Biochemist: What is the target, and where does the binder sit?

Structural biologist: It is transmembrane protein 98 from the PVC group, possibly just one domain. The site is mostly helical, with a hydrophobic stretch beside a patch of basic residues.

Biochemist: Here is the target sequence: MVLIALAITSGLYGWIGARAARSLRSVADELCSVRPHIESVANAELPRRAVDVDRAISNMAPALRVLLPVLSRSEKHLSTRGLSHTALYSHVSQILKDIMDFNRKRKLRDADWALGHLKTIRDDASALESICRSL

And here is the starting minibinder, 72 residues long: DKEAEIRRLQEQLQLLINLLRILEEVYREDREAAAEGDEEAEEDVEEGEEFMAMVIEAQRQIIRQIIEVLNQ

A model of the two together, with the target as the first chain:
Amino acid sequence: MVLIALAITSGLYGWIGARAARSLRSVADELCSVRPHIESVANAELPRRAVDVDRAISNMAPALRVLLPVLSRSEKHLSTRGLSHTALYSHVSQILKDIMDFNRKRKLRDADWALGHLKTIRDDASALESICRSL
Amino acid sequence: DKEAEIRRLQEQLQLLINLLRILEEVYREDREAAAEGDEEAEEDVEEGEEFMAMVIEAQRQIIRQIIEVLNQ
């Protein structure tokens, strides 16, 4: 009787945890399936001078175009499953936000801002790539 | 002692009430994900329905036991 209620409670909290783990693994697997693009951004050579930033944007753009829809789906998936408090969500959300901010604000900002923001996106990509390594 | 047993049953009932609230929230999340086409969420919706029914039945059994103790 006491054991039945405790067993039910323990088992169902376990099911809730397993549900969360499946969603986290599924998102991580999708992100890691585009790992070459993550690495391309993480290892991007950025110019010393901001005047050369347009070449850097052009070099990073193909990888960012592949990553953006994947990151958007991942952020939505984790949010819908109630997982916005997780470290994975924080990494996905951070890089997605920085890419979208760059795309939205680039025409309104100078080249120094653009170069600095590309450095931020590169750092975000490095953090995200390390998730694939730690699986 | 009758009062001690009722207290223990009420504590078990409270655990199951708390669990049901969590399962209902998980259920709402899973239904939203399933509506967006997530096949794993569709399975989680069906499992969640079974688990909520199990918890509700367990709550009813505890309530019946409380009533039975009170009738002693």

How do they meet?

Structural biologist: Two binder helices lay Leu19, Leu23 and Phe51 against the target's surface around Leu12 and Trp15, while acidic side chains pair with its Arg19, Arg22, Lys76 and Arg81. Every structure and effect I describe comes from a computational prediction of the interface, with nothing measured.

Biochemist: What happens with isoleucine in place of the binder's Ala33 and methionine in place of Gln65?

Structural biologist: The variant greatly underperforms in silico. Ala33 grazes target Thr80 and Arg81, and Gln65 rests on target Met1, but the mutated binder cannot be placed reliably, so contacts offer no explanation.

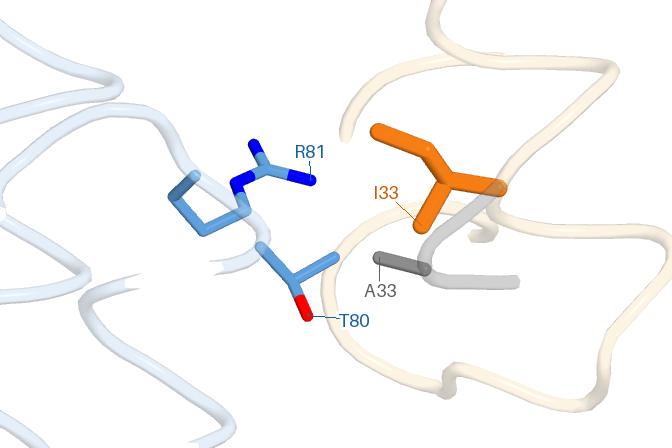
Isoleucine (orange) in place of binder Ala33 (gray), with target Thr80 and Arg81 in blue. In every panel, a dashed line is a polar contact in that particular model; some don't hold up in repeat predictions, and the text doesn't count them.

Biochemist: And glutamine in place of Glu29, with leucine in place of Gln61?

Structural biologist: That is predicted to strengthen binding greatly, and it becomes the parent sequence, on which new mutations are made. On the first helix, position 29 trades a salt bridge with target Arg19 for a hydrogen bond. On the second, Leu61 brushes target Met1, whereas Gln61 has no lasting contact. Either mutation could contribute.

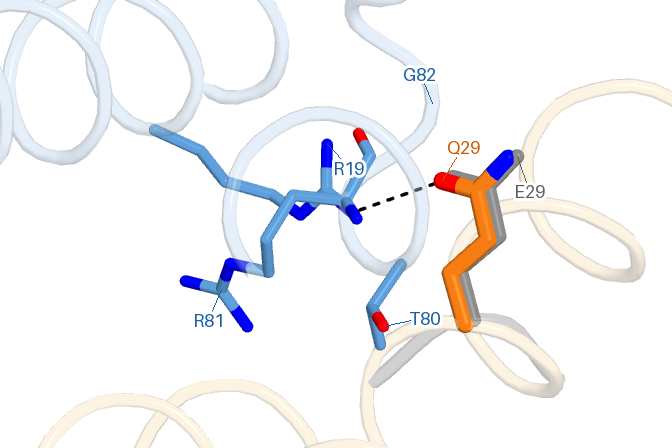
Glutamine in place of binder Glu29, with target Arg19, Thr80 and Arg81.

Biochemist: What about tyrosine in place of Asp44 and methionine in place of Gln65?

Structural biologist: It is predicted to bind much more weakly. Position 65 still touches target Met1. Tyr44 lies against target Trp15 and Arg19 and hydrogen bonds to Arg22, but Asp44's salt bridges to target Arg22 and Arg81 disappear, as does binder Asp30's to Arg81. Lost charge pairing probably outweighs the added packing.

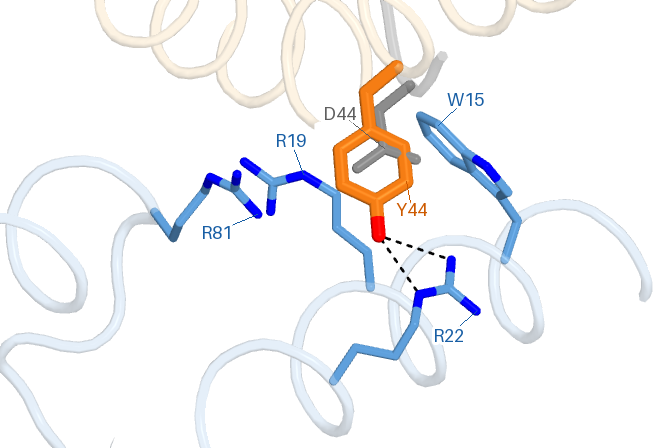
Tyrosine in place of binder Asp44, with target Trp15, Arg19, Arg22 and Arg81.

Biochemist: Serine in place of Arg8, and valine in place of Gly48?

Structural biologist: Predicted binding is about the same, so neither is kept. Ser8 just reaches target Val2. Val48 covers target Trp15 better than glycine does, but binder Leu23 loses its contact with that ring, perhaps cancelling the gain.

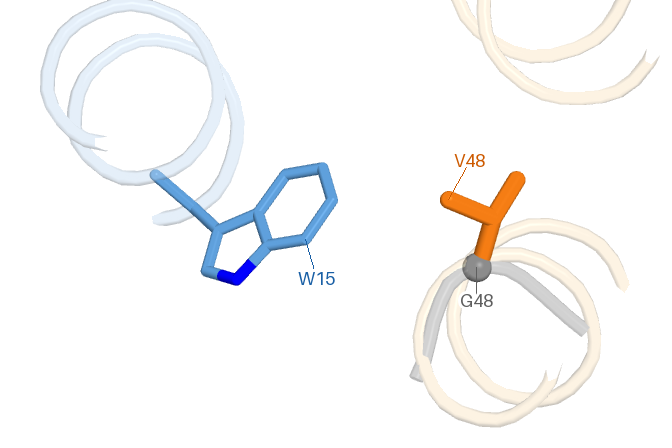
Valine in place of binder Gly48, with target Trp15.

Biochemist: How about glutamate in place of Asp44 and proline in place of Glu46?

Structural biologist: The pair is predicted to weaken binding. Glu44 retains the salt bridges to target Arg22 and Arg81 and adds Arg19, but binder Glu40 loses its bridge to Arg22. Position 46 has no stable target contact either way, though proline, lacking a backbone amide hydrogen, may disturb the second helix.

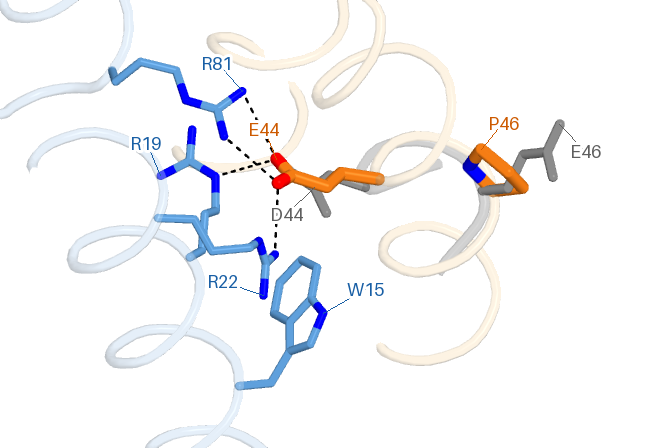
Glutamate in place of binder Asp44 and proline in place of Glu46, with target Arg19, Arg22 and Arg81.

Biochemist: What of glutamate in place of Gln29, with serine in place of Ala58?

Structural biologist: This underperforms badly in silico. Position 58 only skims target Ile8 in both designs, while position 29 returns from a hydrogen bond to a salt bridge with target Arg19. Since Leu61 is still present, I suspect that neutrality at 29 matters, perhaps by easing repulsion among nearby binder acids. The serine could share the blame.

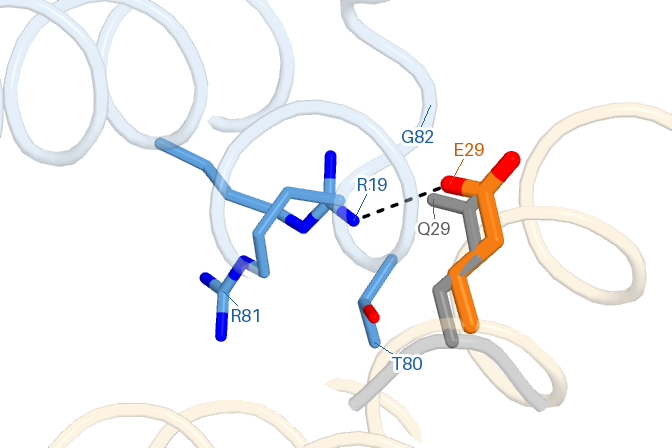
Glutamate in place of binder Gln29, with target Arg19, Thr80 and Arg81.

Biochemist: And glutamine in place of Glu40, with valine in place of Ala58?

Structural biologist: Predicted binding hardly moves, and the parent sequence stays. Gln40 touches target Arg22 without the salt bridge, while Val58 sits more fully on target Ile8. The effects may be small or may offset each other.

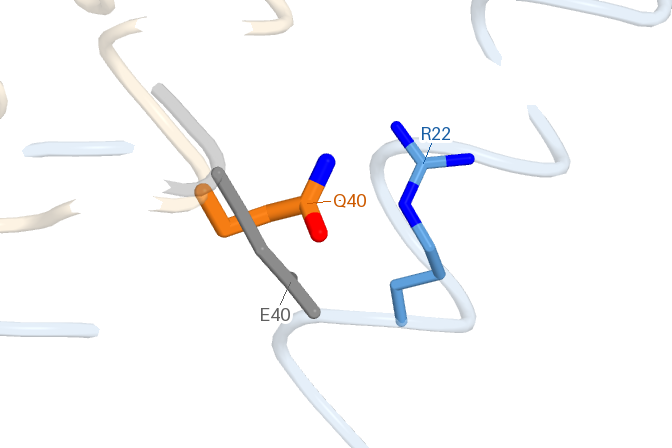
Glutamine in place of binder Glu40, with target Arg22.

Biochemist: Histidine in place of Gln29, and glutamine in place of Glu36?

Structural biologist: It roughly ties in silico and is not adopted. Position 29 moves its hydrogen bond from target Arg19 to the backbone of Thr80, and rests against Arg81 and Gly82. Gln36 gives up the salt bridge to target Lys76. Apparently this region tolerates another polar arrangement.

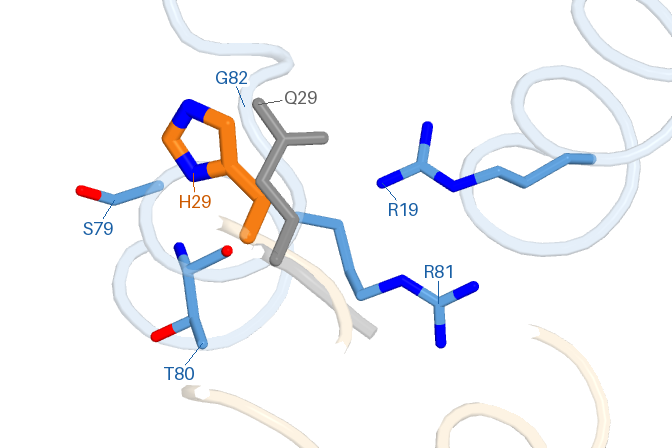
Histidine in place of binder Gln29, with target Arg19, Thr80, Arg81 and Gly82.

Biochemist: What about tyrosine in place of Gln29 and glutamine in place of Asp30?

Structural biologist: They are predicted to weaken binding sharply, and no trustworthy complex emerges. Glutamine cannot reproduce Asp30's salt bridges to target Arg19 and Arg81, and tyrosine may be too bulky where Gln29 meets Arg19, but neither cause is isolated.

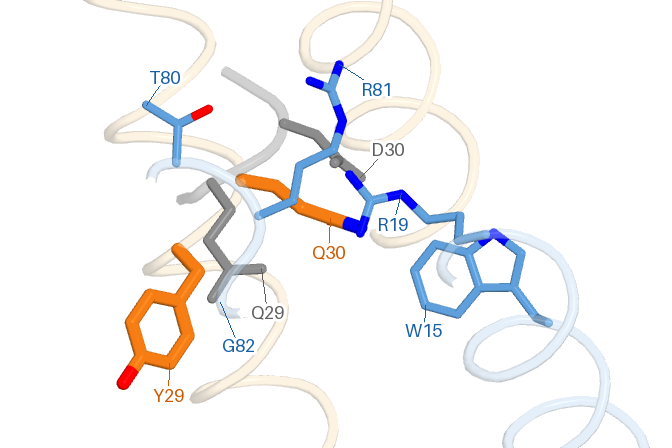
Tyrosine in place of binder Gln29 and glutamine in place of Asp30, with target Arg19 and Arg81.

Biochemist: Tyrosine in place of Gly48, and isoleucine in place of Gln65?

Structural biologist: The variant is predicted to bind far more weakly, and its placement is uncertain. Gly48 lies at the edge of target Trp15, where valine fits but tyrosine may not. Disturbing Gln65's contact with target Met1 could also matter.

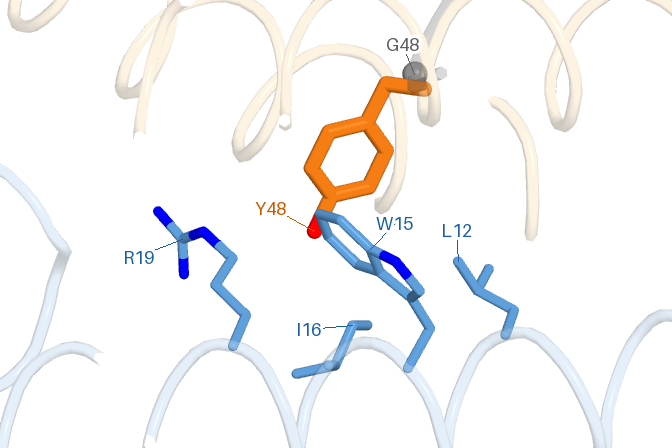
Tyrosine in place of binder Gly48, with target Leu12, Trp15, Ile16 and Arg19.

Biochemist: How about aspartate in place of Asn18 and phenylalanine in place of Asp38?

Structural biologist: This outperforms the parent sequence in silico, and both mutations carry forward. In the binder's loop, Asp38 scarcely reaches target His77, whereas Phe38 lies against both His77 and Arg73, side chains that often pair well with aromatic rings. Binder Glu40 also exchanges its bridge to target Arg22 for a hydrogen bond to Ser26. Position 18 makes no lasting contact, so Phe38 is the likelier contributor.

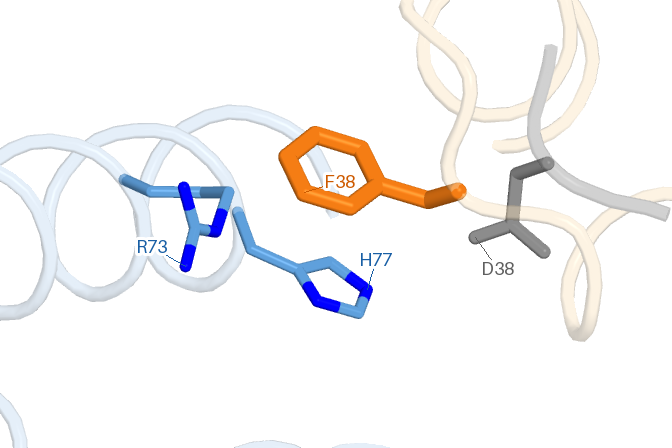
Phenylalanine in place of binder Asp38, with target Arg73 and His77.

Biochemist: And leucine in place of both Asp30 and Ala58?

Structural biologist: That is predicted to weaken binding severely, leaving no dependable structure. Leu30 cannot pair with the charges of target Arg19 and Arg81 as aspartate does, a plausible cause, although Leu58 might also crowd target Ile8.

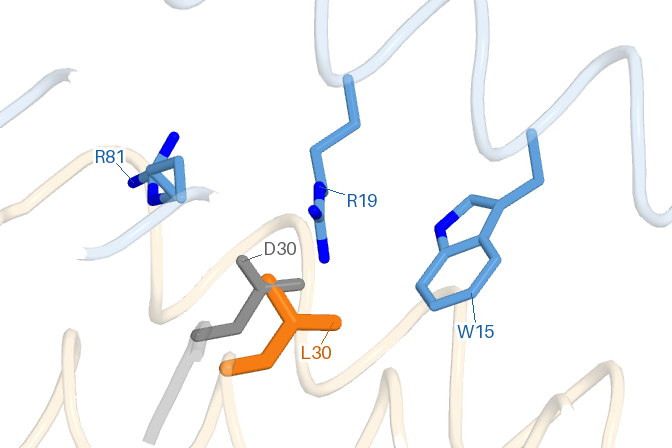
Leucine in place of binder Asp30, with target Trp15, Arg19 and Arg81.

Biochemist: What about glycine in place of Leu23, glutamate in place of Gln29, aspartate in place of Glu32 and tyrosine in place of Phe38?

Structural biologist: It is predicted to bind more weakly. Gly23 loses most of leucine's contact with target Trp15 and Ile16, and the shorter Asp32 lets go of target Thr80. Glu29 again forms a salt bridge with target Arg19, while the ring at 38 shifts from target Arg73 toward Thr80, keeping His77. Reduced packing and the charge at 29 are both suspects.

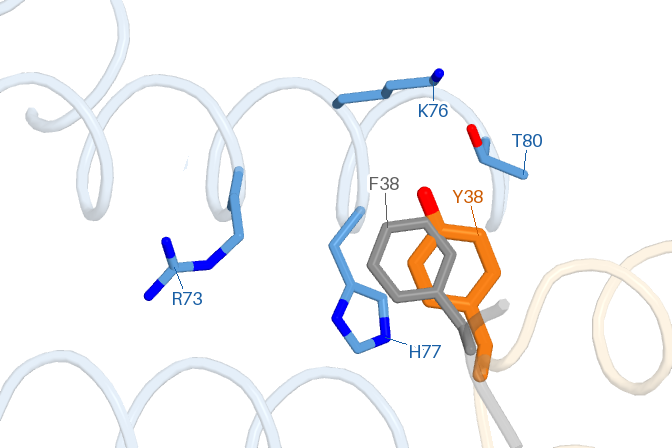
Tyrosine in place of binder Phe38, with target Arg73, His77 and Thr80.

Biochemist: And glutamate in place of Gln29, isoleucine in place of Glu36, and glutamine in place of both Phe38 and Glu47?

Structural biologist: The combination underperforms in silico. Glu29 pairs with target Arg19 but no longer leans on Arg81. Ile36 loses the polar bonds to target Lys76 and Thr80, and Gln38 touches target His77 and Thr80 but leaves Arg73. Gln47 preserves the contacts with target Trp15, so it seems least responsible.

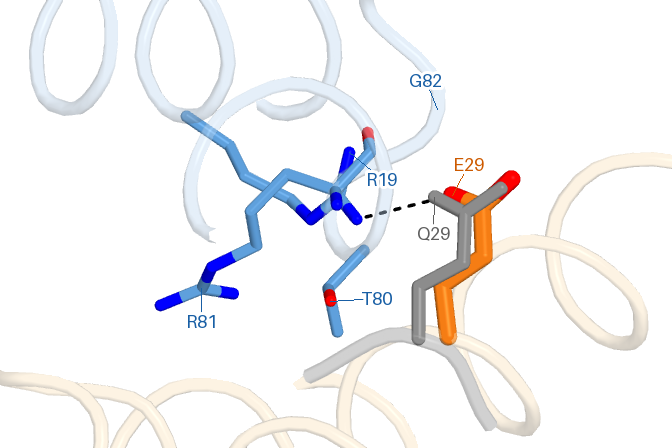
Glutamate in place of binder Gln29, with target Arg19, Thr80 and Arg81.

Biochemist: What of alanine in place of both Glu11 and Gln12, leucine in place of Ala33 and valine in place of Gly48?

Structural biologist: This variant is predicted to bind more tightly and becomes the parent sequence. Where Ala33 makes only glancing contact, Leu33 nestles among target Lys76, His77, Thr80 and Arg81; lysine and arginine offer nonpolar stems as well as charged tips. Val48 again meets target Trp15 as binder Leu23 leaves it. Position 11 stays off the interface, and Ala12 keeps target Val2 but loses Ala5. Since the earlier variant with Val48 shows no gain, Leu33 is my leading candidate, though it is not isolated.

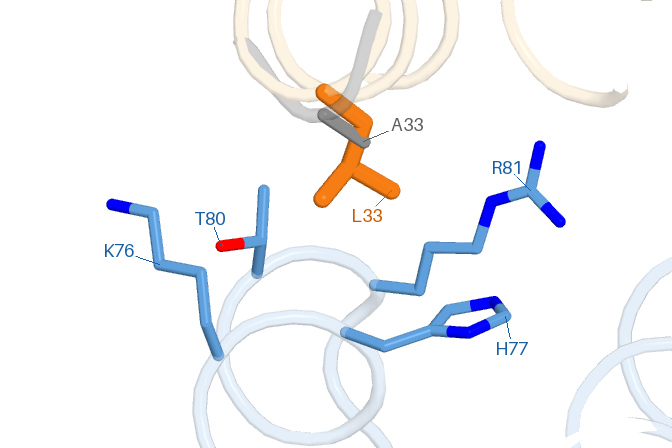
Leucine in place of binder Ala33, with target Lys76, His77, Thr80 and Arg81.

Biochemist: Leucine in place of Glu36, and asparagine in place of Phe38?

Structural biologist: Predicted binding is essentially unchanged, and neither is retained. Position 36 still rests on target Lys76, while Asn38 loses target Arg73 and only brushes His77. The aromatic ring seems dispensable here, perhaps because binder Leu33 now covers His77.

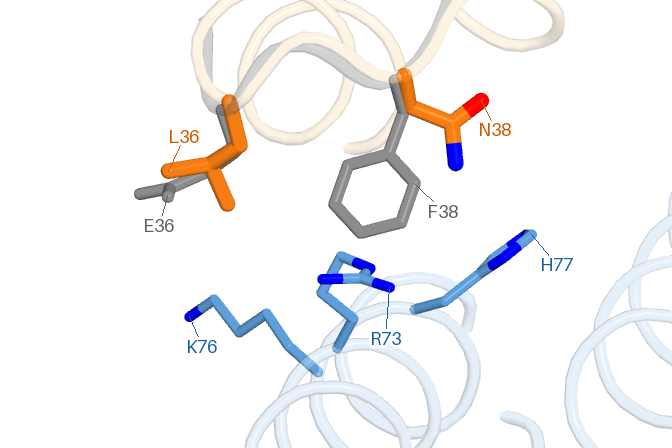
Asparagine in place of binder Phe38 and leucine in place of Glu36, with target Arg73, Lys76 and His77.

Biochemist: How about isoleucine in place of Leu33 and proline in place of Glu47?

Structural biologist: That underperforms by a wide margin in silico. Ile33 keeps target Lys76, His77 and Thr80 but misses Arg81. Pro47 touches target Trp15 as glutamate does, yet may distort the second helix. Both variants with Ile33 fare poorly, as do both with a helical proline, so either mutation could be responsible.

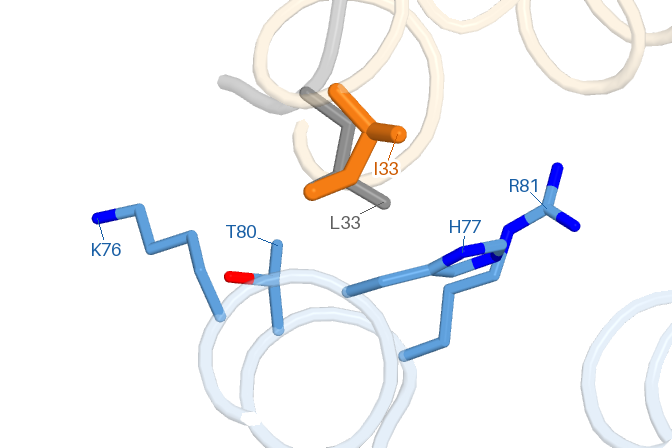
Isoleucine in place of binder Leu33, with target Lys76, His77, Thr80 and Arg81.

Biochemist: And tyrosine in place of Leu23, histidine in place of Gln29, aspartate in place of Leu33 and serine in place of Phe38?

Structural biologist: It is predicted to bind much more weakly, with a complex too uncertain to interpret. Small polar residues at 33 and 38 probably strip away the packing around target His77. Tyr23 might also fit poorly where leucine meets target Leu12. Histidine at 29, near target Arg19, is tolerated in an earlier variant and is less suspect.

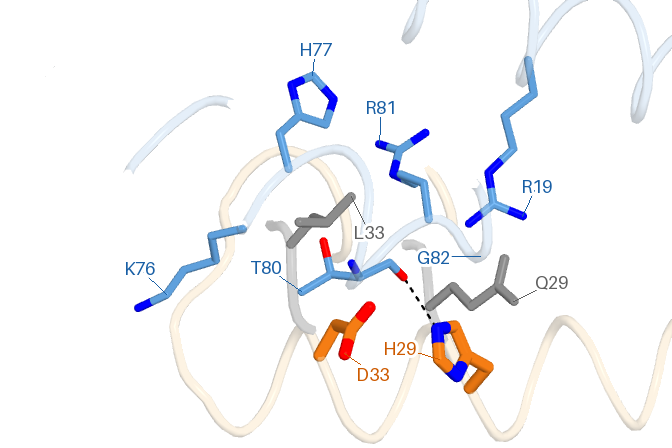
Histidine in place of binder Gln29 and aspartate in place of Leu33, with target Arg19, His77, Thr80 and Arg81.

Biochemist: Which design comes out best overall?

Structural biologist: The one that gains Ala11, Ala12, Asp18, Gln29, Leu33, Phe38, Val48 and Leu61. It is predicted to bind far more tightly than the starting design, with a confidently modelled interface. Its sequence is: DKEAEIRRLQAALQLLIDLLRILEEVYRQDRELAAEGFEEAEEDVEEVEEFMAMVIEAQRLIIRQIIEVLNQ

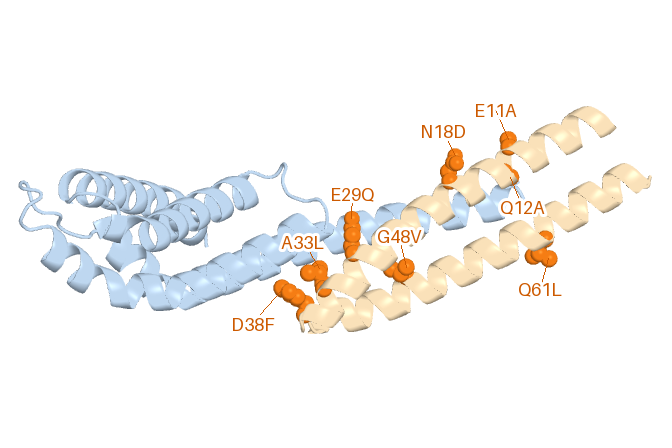
The final complex, with the target pale blue, the binder pale orange and side chains that differ from the start as orange spheres.

Biochemist: So what does this target want from a binder?

Structural biologist: The predictions favor a nonpolar face, with binder Leu15, Leu19, Ile22, Leu23, Val26 and Phe51 covering the target helix around Thr9, Leu12, Tyr13 and Trp15. Beside it, they favor aspartates at binder positions 30 and 44 to pair with target Arg19, Arg22 and Arg81, but a neutral hydrogen bonding residue such as glutamine at 29. The target patch around His77 appears to reward nonpolar cover from leucine at 33, with phenylalanine at 38 possibly optional once that leucine is present.

Because the mutations come in groups, each preference is an inference. With that caveat, the predictions argue against glutamate at binder position 29, removing the charge at 30 or 44, isoleucine or aspartate at 33, glycine or tyrosine at 23, a bulky ring at 48, nonpolar replacements at 65, and proline within the second helix.